# A Minibinder on the Surface of a MazF Family Protein

The surface this binder covers is an exposed beta strand flanked by loops and a helix, with hydrophobic and charged side chains lying close together. It belongs to a MazF family transcriptional regulator from Maritimibacter sp.

Target sequence: MFDHTTTEKRPWAHEIGPGDVVLFAYPVADPESGARPKYRPCLVIEAEETAMGKRVVLAYGTSVPAKGPQGYTIAVRSATDLLVAGLEKPTRFDAGRLMSVSVHSSKFGIRDRATPVIGHLSSAALVRMNRVRARLHAEADMASERRRERATRSRFTVERRVRKQLVPHI

Starting binder, 64 residues: MTYEELIRRFKEYFPNDEIEISIGRGLPVVRIVDDPNDPIELEFRSFDDLYDFLEENRSYFLRR

Nothing here is measured in an experiment; structures and binding effects alike are computed predictions. Each candidate is made from, and compared with, the best design so far, called the reference. Target residues are marked as such, and all others belong to the binder.

At the start, the binder's third strand pairs with the target's strand through backbone hydrogen bonds from Glu41 to target Ser100 and from Glu43 to target Leu98. On the binder's second helix, Asp49 and Glu56 form salt bridges with target Arg97.

## The paired strands and their surroundings

Problem 1. Say what p.Ile40Tyr does to the interaction with the target.

Solution. It tightens the predicted interaction. Ile40, in the third strand, rests against target Met99, Val101 and Lys107. Tyrosine keeps these partners and, in a shifted pose, also reaches target Pro27. Its longer, aromatic side chain probably fills this site better. The candidate becomes the reference.

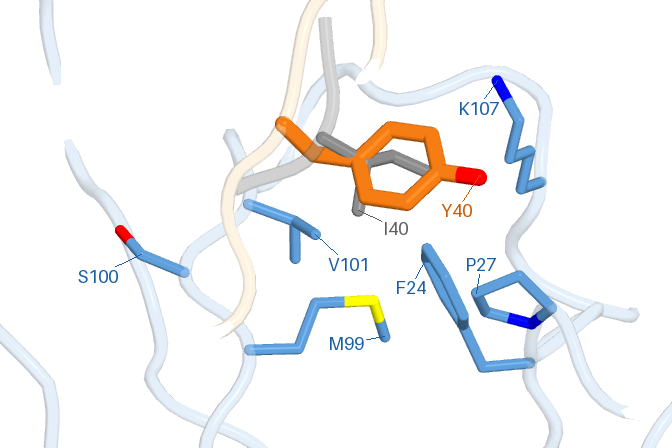
Close-up of p.Ile40Tyr, with the old side chain gray, the new one orange, and target residues including Pro27, Met99 and Lys107 blue. The close-ups each come from a single predicted structure, whose polar contacts are dashed; the text goes by what most predictions agree on, which may be fewer bonds.

Problem 2. State whether p.Asp38Thr/p.Phe44Gln/p.Asp49Lys is favourable or unfavourable for binding.

Solution. Strongly unfavourable in the prediction, with no reliable pose. In the reference, loop residue Asp38 hydrogen-bonds to target Ser105 and Ser106 and pairs with target Lys107, while Phe44 and Asp49 meet target Arg97. Removing both acids and placing lysine near arginine plausibly spoils the charge match. The reference stays.

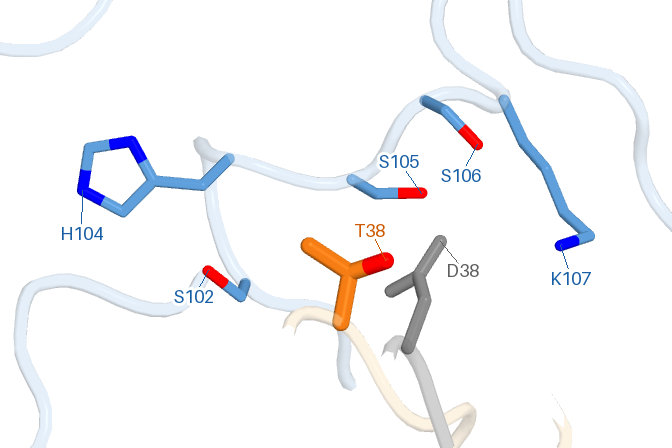
The p.Asp38Thr edit beside target Ser105, Ser106 and Lys107.

Problem 3. Does the p.Arg8Ala/p.Glu43Gln/p.Leu50Gly/p.Tyr60Phe variant still hold onto the target as well as before?

Solution. Yes, and it is predicted to hold even better. Gln43 preserves the backbone bond to target Leu98, and helical positions 8 and 50 have no lasting target contact before or after. As the pose shifts, the ring at position 60 moves from target Pro27 and Pro37 to target Tyr26. These contacts do not clearly explain the gain. All four edits are carried forward.

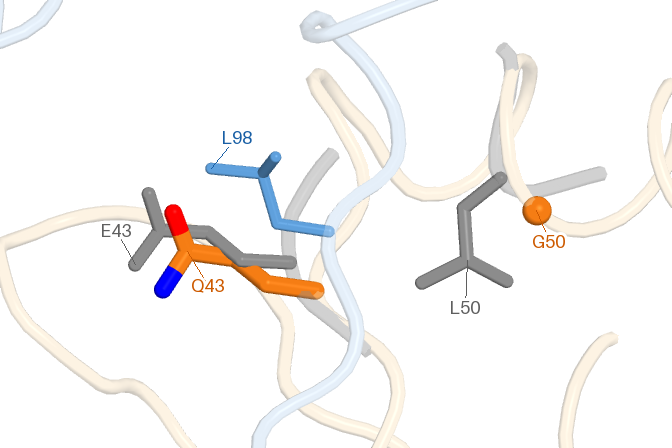
The p.Glu43Gln/p.Leu50Gly edits, shown with target Leu98.

## The flanking loops and helices

Problem 4. Is p.Tyr13Met/p.Gly26Arg/p.Asp49Ser/p.Leu62Tyr bad news for binding?

Solution. Yes, predicted binding suffers badly. Loop residue Arg26 gains a hydrogen bond to target His137, but Ser49 gives up the salt bridge to target Arg97, and positions 13 and 62 stop grazing target Ala29. The lost acid is a reasonable suspect, as in candidate 2, though neither isolates it. The edits are dropped.

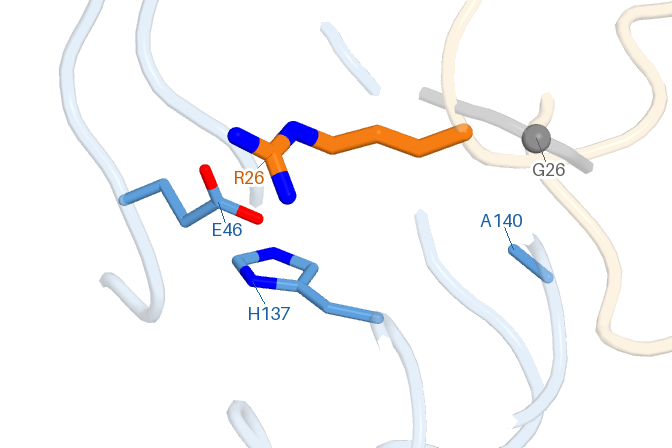
The p.Gly26Arg edit near target Glu46, His137 and Ala140, with the old binder laid onto the new pose.

Problem 5. Say what p.Ser22Val/p.Leu27Lys/p.Phe60Tyr does to the interaction.

Solution. It tightens the modelled interaction. Strand positions 22 and 27, previously out of contact, now brush target Lys164 and Glu139 respectively. Tyr60 keeps target Tyr26 and adds target Arg40, while Arg45 trades its salt bridge with target Glu139 for one with target Asp94. Candidate 3 improves with the opposite edit at position 60, so the hydroxyl cannot simply be credited. This is the new reference.

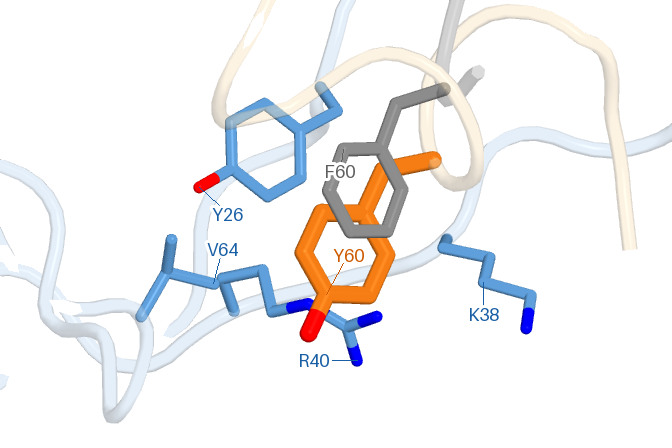
The p.Phe60Tyr edit among target Tyr26, Lys38, Arg40 and Val64.

Problem 6. State whether p.Phe14Gln/p.Arg45Gln/p.Arg63Ser is favourable or unfavourable for binding.

Solution. Unfavourable, as computed. Loop position 14 loses its packing against target Pro27, Val28 and Ala29. Gln45 hydrogen-bonds to target Tyr72 and Gly96 but cannot form a salt bridge with target Asp94, and Ser63 gives up the bridge to target Asp30. The new neutral contacts apparently fail to compensate, and the reference stands.

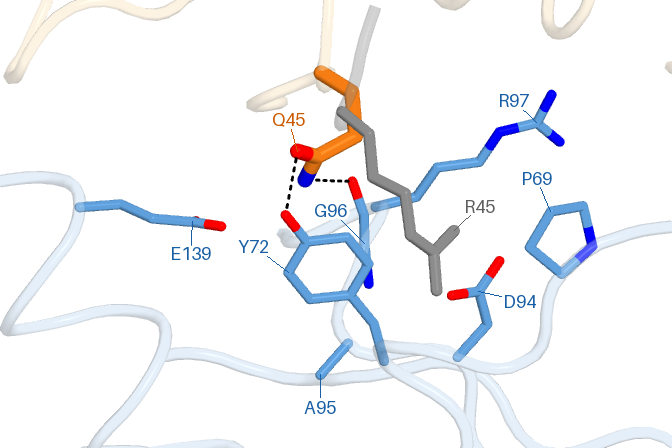
The p.Arg45Gln edit with target Tyr72, Asp94 and Gly96.

## The third strand and the second helix

Problem 7. Does the p.Tyr40Gly variant still hold onto the target as well as before?

Solution. No, it is predicted to hold far less well. In this reference, Tyr40 lies against target Phe24, Ala25, Tyr26, Pro27 and Lys107 and hydrogen-bonds to the backbone of target Tyr26. Glycine keeps none of this, and its flexibility may also unsettle the strand. Tyrosine stays.

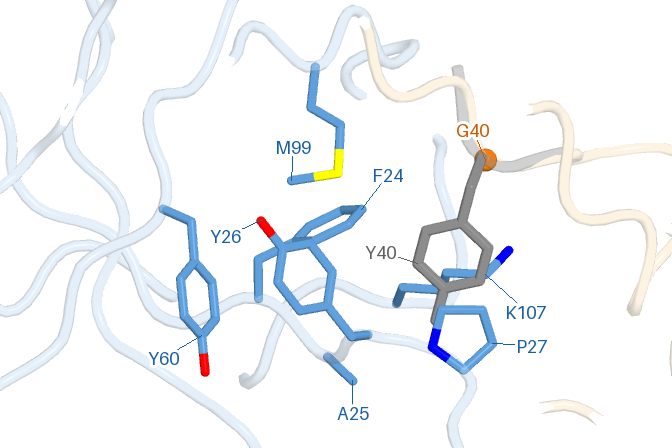
The p.Tyr40Gly edit facing target Phe24, Tyr26, Pro27 and Lys107.

Problem 8. Is p.Val22Ser/p.Tyr40Ile/p.Phe44Tyr/p.Ser59Arg bad news for binding?

Solution. Yes, computed binding falls sharply. Ile40 returns to target Met99, Val101 and Lys107, leaving the loop that tyrosine reaches. Position 44 still leans on target Arg97, and positions 22 and 59 change only glancing contacts. Position 40 therefore looks the likeliest cause. Nothing is carried forward.

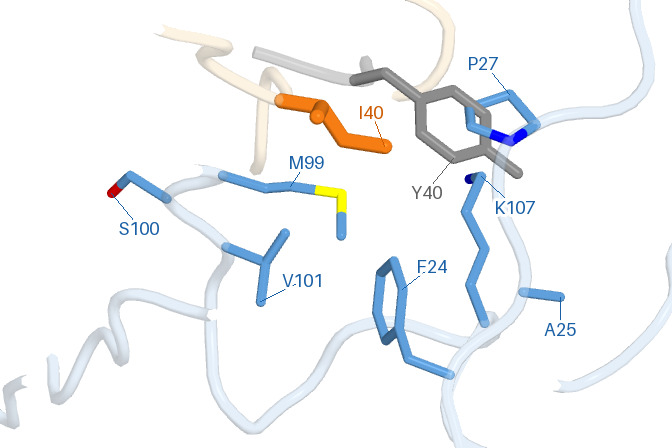
The p.Tyr40Ile edit with target Pro27, Met99, Val101 and Lys107.

Problem 9. Say what p.Val22Ser/p.Tyr40Leu/p.Arg45Asp/p.Phe47Leu does to the interaction.

Solution. It greatly loosens the predicted interaction. Leu40 touches target Phe24, Pro27, Met99 and Lys107 but lacks tyrosine's hydrogen bond. Asp45 makes a backbone bond to target Gly96, yet loses the salt bridge to target Asp94, which it may now repel. Ser22 and Leu47 make no lasting contact. The reference is retained.

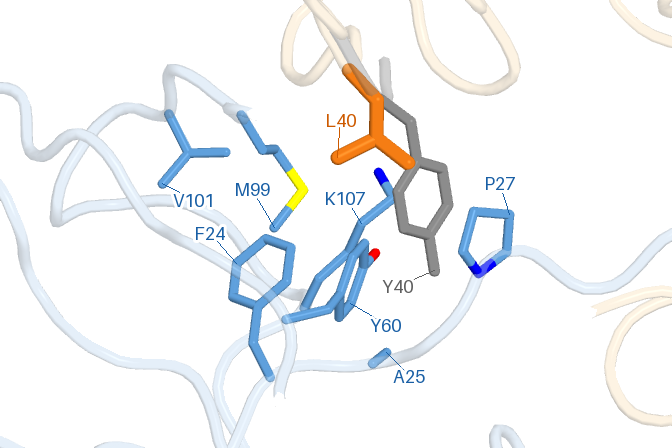
The p.Tyr40Leu edit beside target Phe24, Pro27 and Met99.

Problem 10. State whether p.Phe44Trp/p.Tyr60Ile/p.Arg64Trp is favourable or unfavourable for binding.

Solution. It is predicted to be very unfavourable, and the binder cannot be placed with confidence. Beforehand, Phe44 meets target Arg97, Tyr60 meets target Tyr26 and Arg40, and the Arg64 backbone bonds to target Lys38. Crowding by tryptophan or loss of the ring at position 60 could be responsible. The edits are discarded.

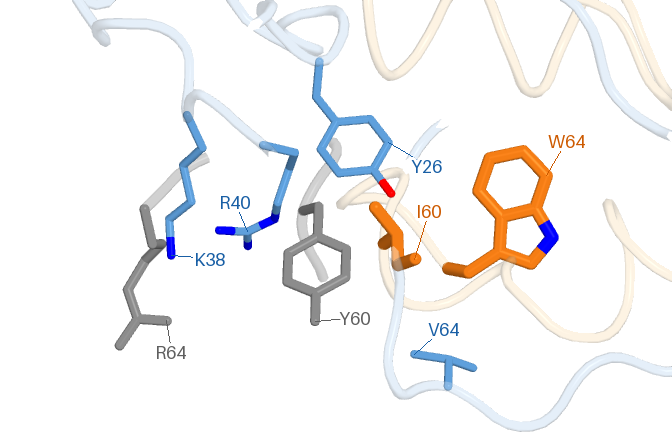
The p.Tyr60Ile/p.Arg64Trp edits laid onto the reference pose, near target Tyr26, Lys38 and Arg40.

Problem 11. Does the p.Arg31Glu/p.Tyr40Pro/p.Asp52Glu variant still hold on as well as before?

Solution. No, its expected hold is much weaker, and no dependable pose emerges. Proline removes the aromatic ring and fits poorly in most strands. Disturbing Arg31, which grazes target Leu166, or Asp52, which touches target Lys67, may contribute too. The reference is unchanged.

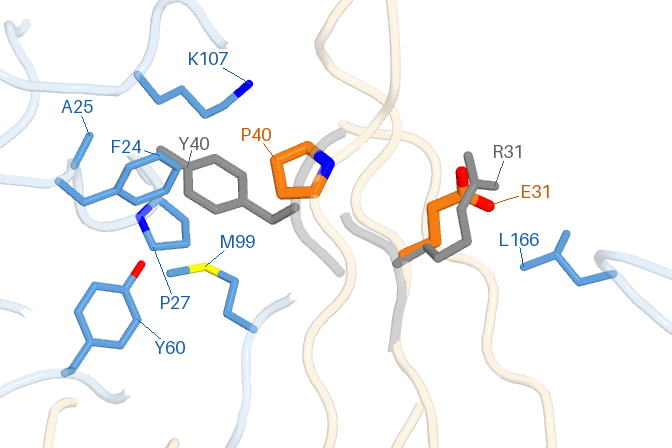
The p.Arg31Glu/p.Tyr40Pro edits laid onto the reference pose, with target Phe24, Pro27 and Leu166.

Problem 12. Is p.Tyr40Ile on its own bad news for binding?

Solution. Yes, predicted binding suffers greatly. Isoleucine again settles against target Met99, Val101 and Lys107 without bonding to target Tyr26, and nearby Asp38 loses hydrogen bonds to target Ser106 and Lys107. This edit alone could thus account for candidate 8, and hydrophobicity seems insufficient here. Tyr40 is kept.

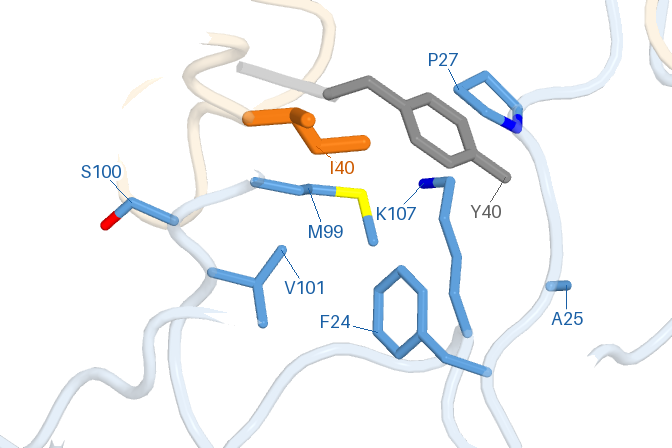
The p.Tyr40Ile edit among target Phe24, Met99, Val101 and Lys107.

Problem 13. Say what p.Tyr40Phe/p.Gln43Asp/p.Arg45Asp/p.Tyr60Phe does to the interaction.

Solution. It loosens the modelled interaction severely. Phe40 preserves much of tyrosine's packing but, lacking the hydroxyl, makes no hydrogen bond to target Tyr26. Asp45 forfeits the bridge to target Asp94, and Glu41 loses its backbone bond to target Ser100. Positions 43 and 60 keep their partners. The hydroxyl may matter, but its effect cannot be separated from the other edits. The reference stays.

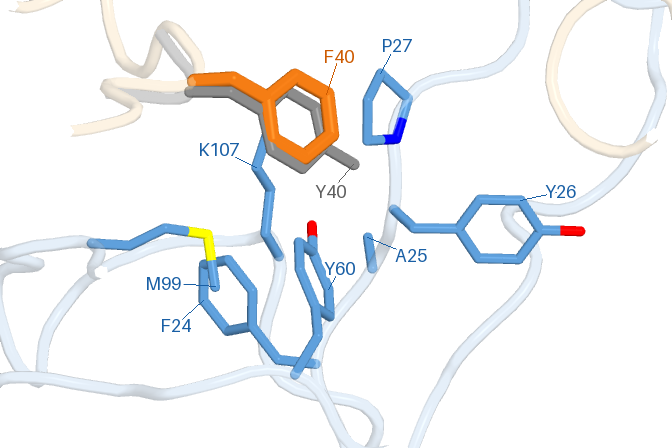
The p.Tyr40Phe edit against target Ala25, Tyr26, Pro27 and Lys107.

## Charged side chains around the interface

Problem 14. State whether p.Lys27Ala/p.Arg31His/p.Pro39Val/p.Glu56Ile is favourable or unfavourable for binding.

Solution. Highly unfavourable, as computed, with no trustworthy pose. Lys27, Arg31 and Pro39 only skim the target in the reference, whereas Glu56 touches target Val64, bonds to the backbone of target Lys67 and pairs with target Arg97. Isoleucine can supply neither polar interaction, which suggests a cause. No edit is kept.

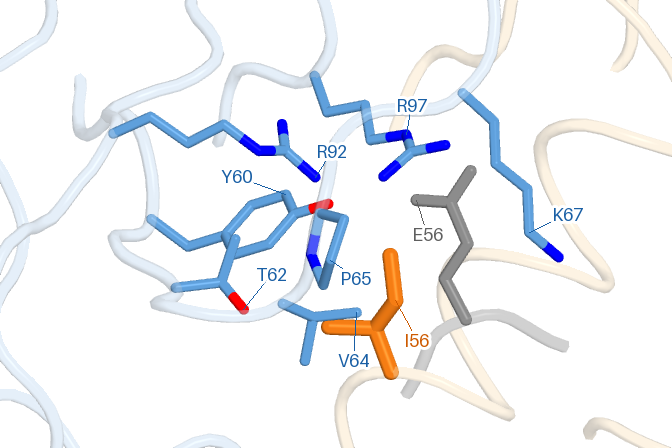
The p.Glu56Ile edit laid onto the reference pose, near target Val64, Lys67 and Arg97.

Problem 15. Does the p.Val22His/p.Arg31His/p.Phe61Met/p.Arg63Met variant still hold on as well as before?

Solution. Yes, about as well, by prediction. Position 61 moves from target Tyr26, Pro27 and Ala29 to target Val28, Met63 loses the bridge to target Asp30, and both histidines give up faint contacts. In the shifted pose, Lys27 pairs with target Glu139 and Arg25 meets target Ala140, perhaps offsetting the losses. The reference is not replaced.

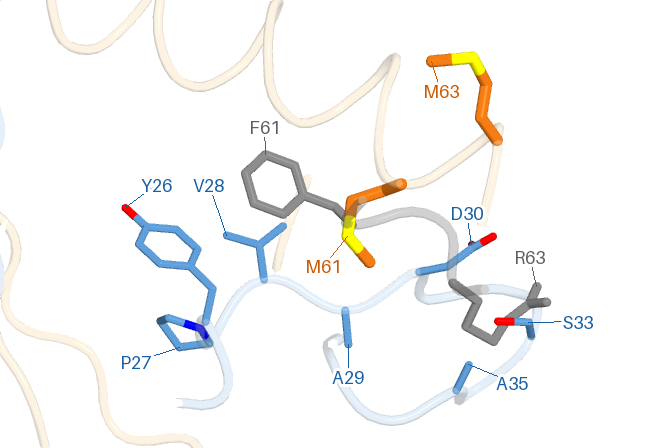
The p.Phe61Met/p.Arg63Met edits alongside target Pro27, Val28 and Asp30.

Problem 16. Is p.Ala8Arg/p.Phe14Met/p.Glu41Ser/p.Arg63Ser bad news for binding?

Solution. No, good news: predicted binding rises. Ser41 loses a salt bridge to target Arg55 but keeps the backbone bond to target Ser100. Positions 14 and 63 let go of the target, and position 8 remains out of contact. The gain may come from the altered pose, in which Arg25 pairs with target Glu48 and Lys27 hydrogen-bonds to target Tyr72. Candidate 6 also loses Phe14 and Arg63, so its decline may instead reflect losing Arg45. Candidate 16 becomes the reference.

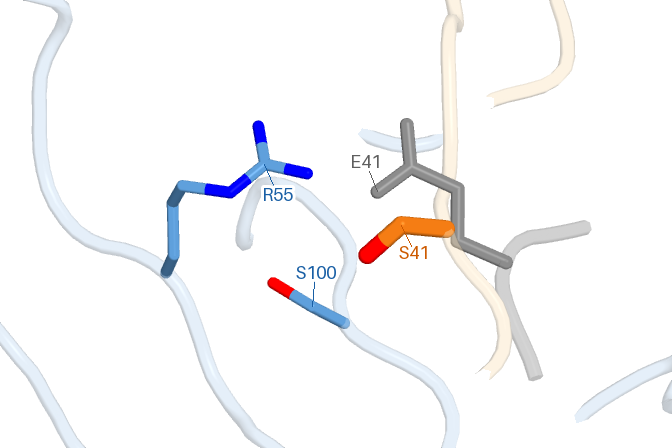
The p.Glu41Ser edit with target Arg55 and Ser100.

Problem 17. Say what p.Arg25Lys/p.Leu42Phe/p.Asp52Gln/p.Asn57Glu does to the interaction.

Solution. It loosens the predicted interaction a great deal. Phe42 reaches beyond target Met99 to target Tyr60, Arg97 and Leu98, Glu57 trades a bond to target Ala29 for links to target Tyr26 and Arg40, and position 52 stays marginal. However, Lys25 loses target Glu48, Lys27 loses its bonds to target Tyr72 and Glu139, and Arg45 loses its backbone bond to target Gly96. The larger ring may push the binder out of position, though no candidate tests it alone. The reference stands.

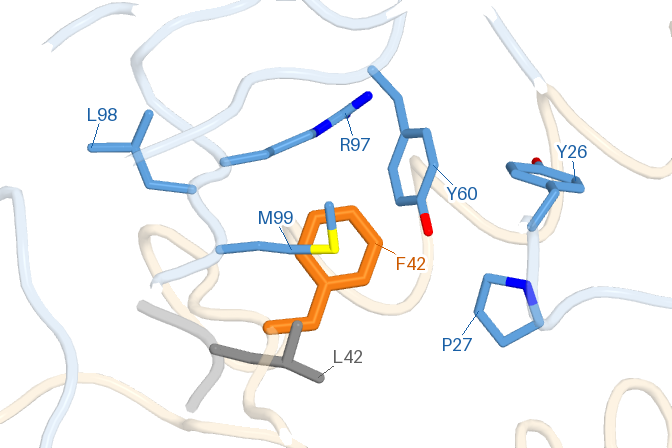
The p.Leu42Phe edit among target Tyr60, Arg97, Leu98 and Met99.

## The whole interface

The best design is candidate 16, predicted to bind far better than the start. Its net edits are p.Phe14Met/p.Ser22Val/p.Leu27Lys/p.Ile40Tyr/p.Glu41Ser/p.Glu43Gln/p.Leu50Gly/p.Arg63Ser, and its interface is modelled with confidence.

Final sequence: MTYEELIRRFKEYMPNDEIEIVIGRGKPVVRIVDDPNDPYSLQFRSFDDGYDFLEENRSYFLSR

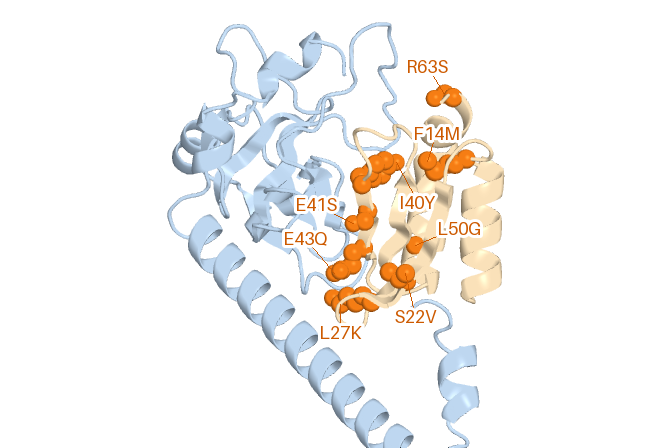
The final complex, with the target pale blue, the binder pale orange, and side chains that differ from the start as orange spheres.

The predictions favour a binder strand paired with target Leu98 and Ser100. Positions 41 and 43 make these bonds through their backbones and accept serine and glutamine, while Leu42 and Tyr40 cover target Met99. Tyrosine at position 40 is the best-supported preference, beating isoleucine and glycine in single edits, although its loop contacts are absent from the final pose.

Evidence elsewhere comes from combined edits and is less certain. It favours acids at positions 49 and 56 for target Arg97 and at 38 for target Lys107, basic residues at 25, 27 and 45 for target Glu48, Glu139 and Asp94 respectively, and an aromatic ring at 60. The predictions argue against replacing Tyr40, removing those acids, making position 45 neutral or acidic, and adding bulk at 42 or 44.